# Shaping an antibody Fv against a Rieske domain

Target, a bacterial Rieske 2Fe-2S domain-containing protein: MTTSTKNSFVEVCSTEDLWEGEMECFDVGQHEVLVLNVNGEFQAFDSICPHQSVSLAEGGFEGKTLTCRAHQWSFDACTGKSINPAGQTLRRFPIRIADGKVWVAEHAEEI

Starting Fv, with heavy chain (HC) and light chain (LC): VH: EVQLVQSGGGLVKPGGSLRLSCAASGITLSLFGSSWVRQAPGKGLEWVSVISRDGSTYYADSVKGRFTISRDNSKNTLYLQMNSLRAEDTAVYYCARHKGVSPYRRAFQYWGQGTLVTVSS VL: DIQMTQSPSSLSASVGDRVTITCRASQSISIYLNWYQQKPGKAPKLLIYAASRLASGVPSRFSGSGSETEFTLTISSLHPDDFATYYCQQNYDESGFTFGQGTKVEIK

In silico complex, binder last:
Amino acid sequence: MTTSTKNSFVEVCSTEDLWEGEMECFDVGQHEVLVLNVNGEFQAFDSICPHQSVSLAEGGFEGKTLTCRAHQWSFDACTGKSINPAGQTLRRFPIRIADGKVWVAEHAEEI
Amino acid sequence: EVQLVQSGGGLVKPGGSLRLSCAASGITLSLFGSSWVRQAPGKGLEWVSVISRDGSTYYADSVKGRFTISRDNSKNTLYLQMNSLRAEDTAVYYCARHKGVSPYRRAFQYWGQGTLVTVSS
Amino acid sequence: DIQMTQSPSSLSASVGDRVTITCRASQSISIYLNWYQQKPGKAPKLLIYAASRLASGVPSRFSGSGSETEFTLTISSLHPDDFATYYCQQNYDESGFTFGQGTKVEIK
């Protein structure tokens, strides 16, 4: 596994496509990535809930809280850290905003 | 600035053909689905056709076999090829790009200005 | 084919009135219902999606509710800018996106 591999970015939407309090899943490379708009800032996480391998896109997103529909696990939408139960962190994907478009890297950030 | 700019309408005789165009700027059509919607004079909105993100196409029964939706990703342009036109196809035609892909976001967010197609002898 | 039936087909109201428009689906469509506003000579504008979610830039006097087969658009206090025709639309699956027949809201 190389840690020096250049990360390629994929356009997923326009900044006007995803409003505050919205989320959507996109295929980015070999990953399904959840992109959400939290108070005007875009975040990208692995879409799969670590508990049950269920897509987080099927759950809830209210304020700064992202909730998995299976067993109601919750995550901080700004950081990806689990709230209840604590101790998990969603994998984050780098995001870039350019020319009114949202771009997501094909490889997650290293922990 | 998002714009959907339509062209290609006009007057045509029954049995004729037209191709409508819908050129997008500020958004990328290939990332989401797009639809055509028509509105006959004095009437309501009627969905006509869709092309999904993956390129799958669907049509209202009233136009199946006569109309073809397509998308040229290199030109960021949506098309509707209309063949074997009938008087009942007379309408203003709108293009629309969907808001998103997931079920709760498939509303029609972006609309073109409309193009009149008149089919009469 | 999923049929969408709106009522009333038209109504007259004064500025400040509470206006309610209903939309009924011929089968359950969960929450996959949208509302649009259209003014003469203009393209439709998205107001509400997923039955109850307000589109960006839409005033909070607009609200939507309902699920399955019965849906309601409410304008809590009508403004002069709200005189228009309103359409519901189902998007239950990608193979068809049928609209209701419309409701014209006119000034009394």

The site centers on target residues 11 to 26, where strands carry E11, V12, C13, E22, M23, E24 and F26, a short helix carries E16 and D17, and a loop carries W19. Target A57 and K101 lie nearby. Numbering is sequential along each chain, rather than by an antibody scheme.

All structures and effects on binding here are computed, and none has been tested experimentally. Each variant is compared with the current lead, initially the starting Fv.

## The heavy-chain loops

Problem: What follows from R to K at position 53, in HC CDR-H2?

Solution: The mutation is predicted to be neutral and is not adopted. HC R53 only grazes target C25 and F26, and lysine only grazes target D27. Exchanging positive side chains at the periphery seems to matter little.

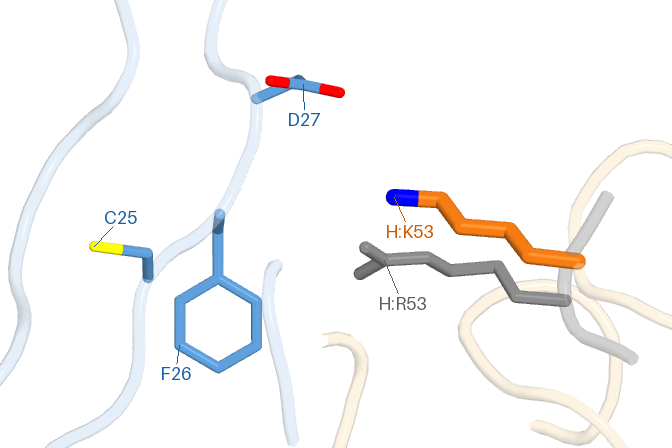
HC R to K at position 53 with target C25, F26 and D27, showing the old side chain in gray, the new in orange and the target in blue. These views use one predicted model apiece and draw its polar contacts as dashes; the text goes by what most predictions agree on, which may be fewer bonds.

Problem: How does R to W at position 97, at the base of HC CDR-H3, fare?

Solution: A much weaker binder is expected, and arginine stays. HC R97 forms a salt bridge with target D17, whereas the tryptophan variant cannot be placed reliably. Lost charge, added bulk or both could be responsible.

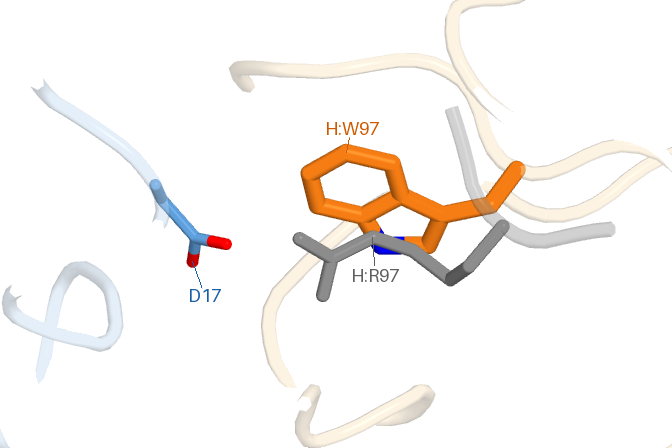
HC R to W at position 97, with target D17.

Problem: What about R to N at position 105, further along HC CDR-H3?

Solution: This is predicted to be strongly deleterious and is dropped. HC R105 forms salt bridges with target E22 and E24 and a hydrogen bond to the target D17 backbone. The variant yields no trustworthy binding arrangement, plausibly because short, uncharged asparagine cannot span that network.

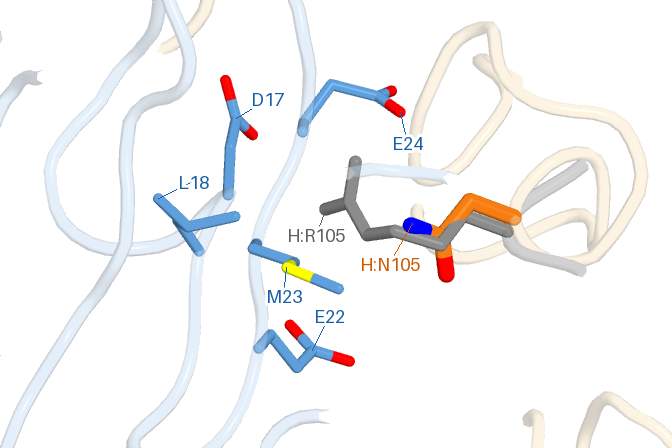
HC R to N at position 105, overlaid on the earlier design's pose, with target D17, E22 and E24.

Problem: In the same HC loop, what does K to T at position 99 do?

Solution: The variant is expected to be a weaker binder, so the current lead stands. HC K99 lays its hydrocarbon stem against target W19 and pairs its charged tip with target E22. Threonine lacks both reach and charge, and merely brushes target D17 and W19.

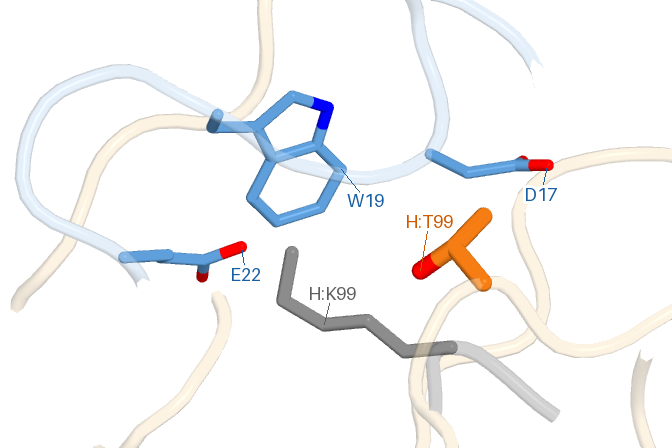
HC K to T at position 99, with target D17, W19 and E22.

## Around target E16

Problem: What comes of S to K at position 56, in LC CDR-L2?

Solution: The mutation is predicted to be beneficial, and the variant becomes the current lead. LC S56 rests against target W19. Lysine preserves that contact and adds a salt bridge to target E16, the likely source of the gain.

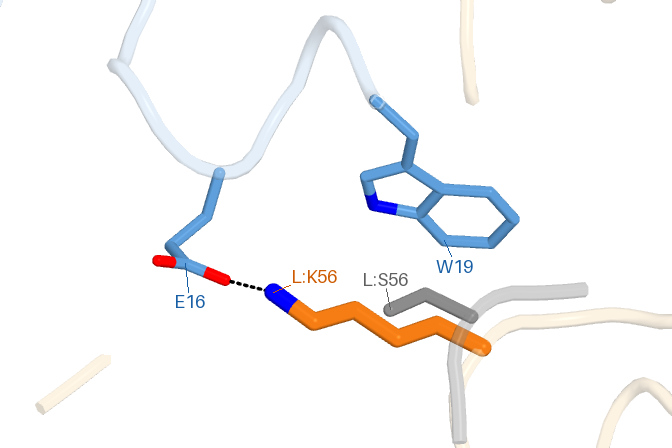
LC S to K at position 56, with target E16 and W19.

Problem: How does Y to F at position 110, in HC CDR-H3, compare?

Solution: It is predicted to be neutral, and tyrosine is retained. HC Y110 hydrogen-bonds to target D17 and the target E16 backbone, while phenylalanine, lacking the hydroxyl, scarcely meets either. These bonds apparently contribute little, perhaps because water can substitute for them.

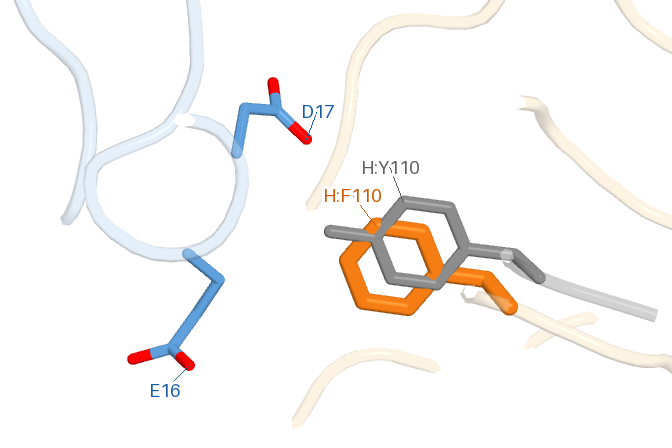
HC Y to F at position 110, with target E16 and D17.

## CDR-H3 along the target strand

Problem: What happens with R to E at position 105 of the HC?

Solution: The prediction is strongly deleterious, and the mutation is discarded. Arginine's salt bridges to target E22 and E24 give way to a negative charge beside E22. HC Y104 also loses its hydrogen bond to the target M23 backbone. Repulsion probably contributes, although the asparagine result suggests that losing arginine is costly in itself.

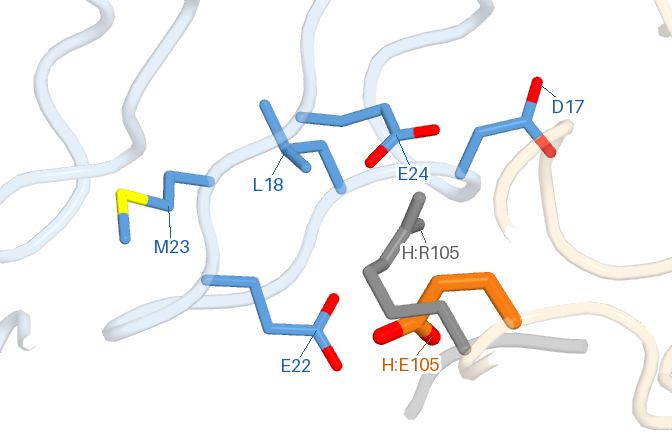
HC R to E at position 105, with target D17, E22 and E24.

Problem: And G to K at position 100, also in HC CDR-H3?

Solution: A stronger binder is expected, and this variant takes over as the current lead. Glycine hardly reaches target E24, but lysine forms a salt bridge with it.

Neighboring contacts shift too. HC V101 now packs against target E22, while HC S102 meets target A57 and makes a backbone-to-backbone hydrogen bond with target M23. Three hydrogen bonds disappear: HC V101 to target E24, HC Y104 to target M23 and HC R105 to target D17. The gain may reflect both the new charge pair and the resettled loop.

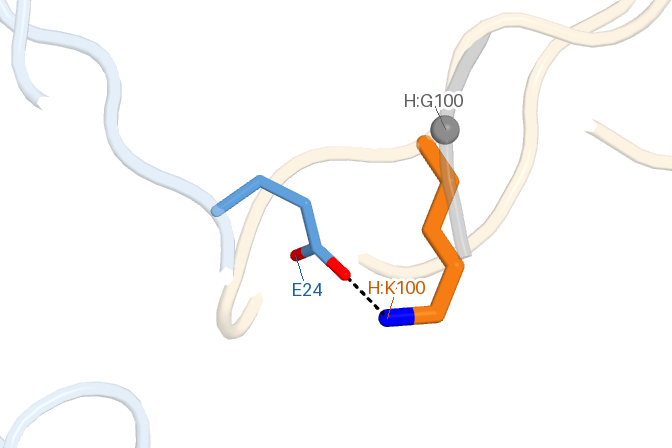
HC G to K at position 100, with target E24.

## CDR-H1 and neighboring CDR-H3

Problem: What is the effect of F to W at position 32, in HC CDR-H1?

Solution: The mutation is predicted to be deleterious and is set aside. HC F32 packs against target C13, D17 and F26. Tryptophan keeps all three contacts and adds a hydrogen bond to D17, so the contacts do not explain the decline. The larger ring may fit less comfortably.

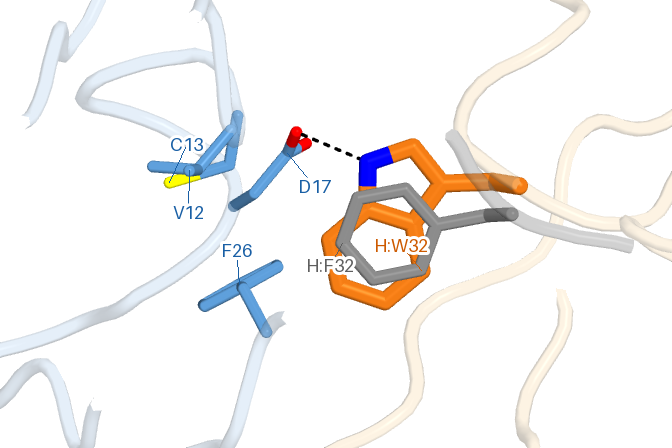
HC F to W at position 32, with target C13, D17 and F26.

Problem: Returning to HC CDR-H3, what does K to Q at position 99 bring?

Solution: This variant is expected to be a much weaker binder, and lysine remains. Besides engaging target W19 and E22, HC K99 now hydrogen-bonds to the target D17 backbone. Uncharged glutamine only skims W19. Contacts also vanish between HC F32 and target F26, HC K100 and target E24, and HC V101 and target E22, suggesting that K99 helps seat its neighbors.

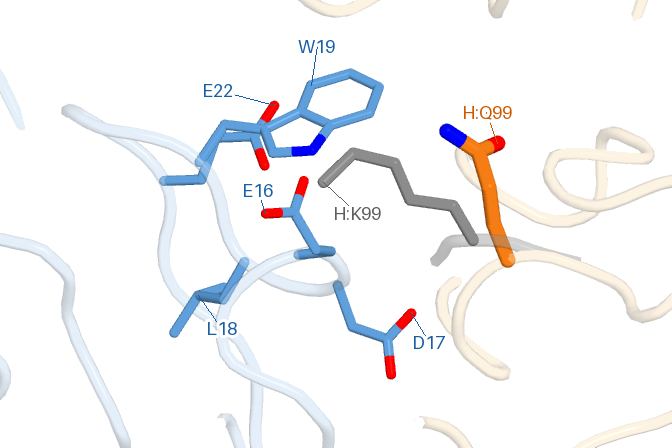
HC K to Q at position 99, with target D17, W19 and E22.

Problem: Where does G to N at position 26, in HC CDR-H1, leave the design?

Solution: Predicted binding is essentially unchanged, as is the current lead. Glycine is in marginal contact with target K101, and asparagine with target S14. Neither appears close enough to contribute much.

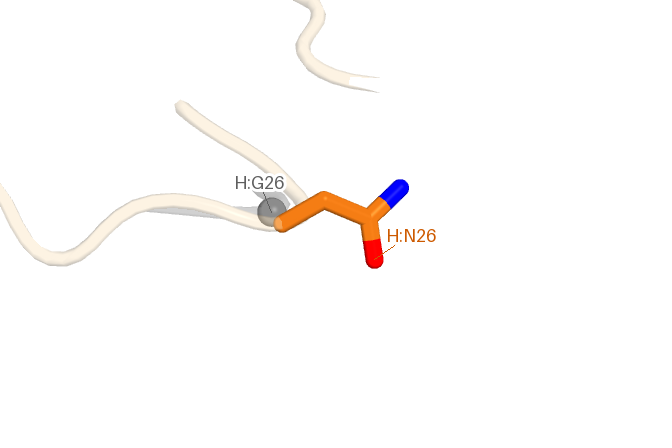
HC G to N at position 26, with no target residue near enough to draw.

Problem: What results from K to I at position 99 of the HC?

Solution: A strongly deleterious effect is predicted, so isoleucine is not kept. It packs against target D17 and W19 but offers neither lysine's hydrogen bond nor its salt bridge. LC R53 picks up a salt bridge to target E22, yet HC V101 loses its packing there, and HC S102 loses hydrogen bonds to target M23 and E24. All three replacements of HC K99 suggest that its long, charged side chain is what suits this spot.

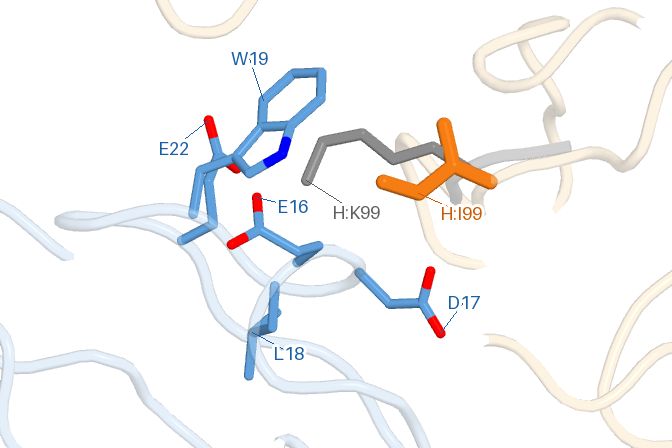
HC K to I at position 99, with target D17, W19 and E22.

Problem: How does the design respond to F to L at position 32 of the HC?

Solution: The expected result is a much weaker binder, and phenylalanine stays. Leucine gives up the packing against target C13 and F26 and only grazes target D17. Hydrogen bonds from the HC S102 backbone to target E24 and from HC Y110 to target D17 also go. Together with tryptophan, this suggests a preference for phenylalanine's particular size and flat shape.

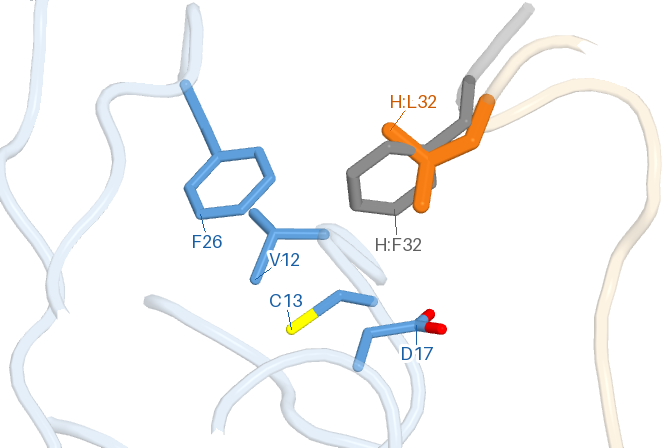
HC F to L at position 32, with target C13, D17 and F26.

## CDR-L2 and the tip of CDR-H3

Problem: What does A to M at position 55, in LC CDR-L2, change?

Solution: It is predicted to be strongly deleterious and is not carried forward. LC A55 sits against target W19, while the methionine variant has no dependable modeled position on the target. Crowding is a plausible but unconfirmed cause.

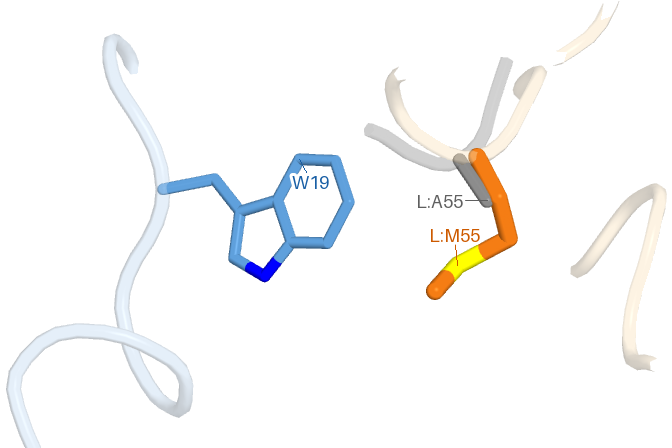
LC A to M at position 55, with target W19.

Problem: What follows from S to N at position 102, in HC CDR-H3?

Solution: A weaker binder is expected, and serine is retained. Asparagine preserves the backbone pairing with target M23, the side-chain hydrogen bond to target E24 and the packing on target A57. However, serine's additional backbone hydrogen bond to E24 is lost, perhaps because the larger side chain nudges the loop.

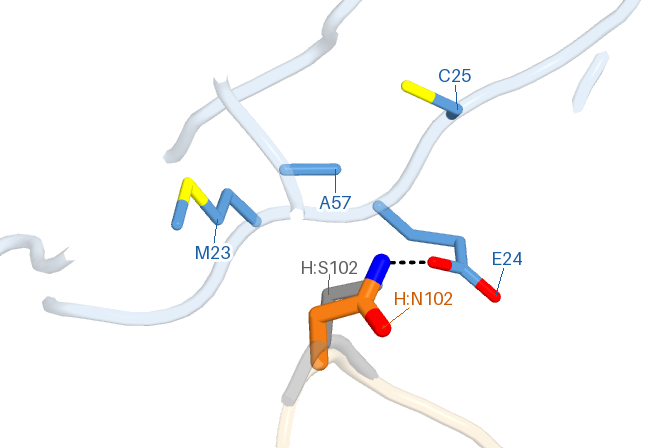
HC S to N at position 102, with target M23, E24 and A57.

## The assembled interface

The best design carries LC S to K at position 56 and HC G to K at position 100: VH: EVQLVQSGGGLVKPGGSLRLSCAASGITLSLFGSSWVRQAPGKGLEWVSVISRDGSTYYADSVKGRFTISRDNSKNTLYLQMNSLRAEDTAVYYCARHKKVSPYRRAFQYWGQGTLVTVSS VL: DIQMTQSPSSLSASVGDRVTITCRASQSISIYLNWYQQKPGKAPKLLIYAASRLAKGVPSRFSGSGSETEFTLTISSLHPDDFATYYCQQNYDESGFTFGQGTKVEIK

It is expected to be a much stronger binder than the starting Fv, with moderate confidence in the modeled interface.

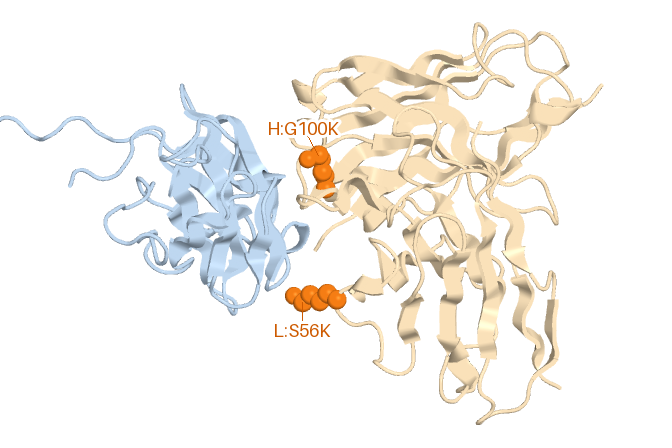
The whole final complex, with the target in pale blue, the binder in pale orange and side chains that differ from the start as orange spheres.

The predictions favor long, positive side chains facing the target's carboxylates: LC K56 at E16, HC R97 at D17, HC K99 at E22 and HC K100 at E24. They also favor HC R105, although it is not among the final model's main contacts and was varied only before HC K100 arrived.

Close fit matters too. The models prefer phenylalanine at HC 32 against target C13 and F26, small alanine at LC 55 against target W19, and serine at HC 102 beside target M23 and E24. HC 26, 53 and 110 tolerate the substitutions tried. The predictions argue against removing or reversing the CDR-H3 positive charges, enlarging snugly placed residues, or shrinking HC F32.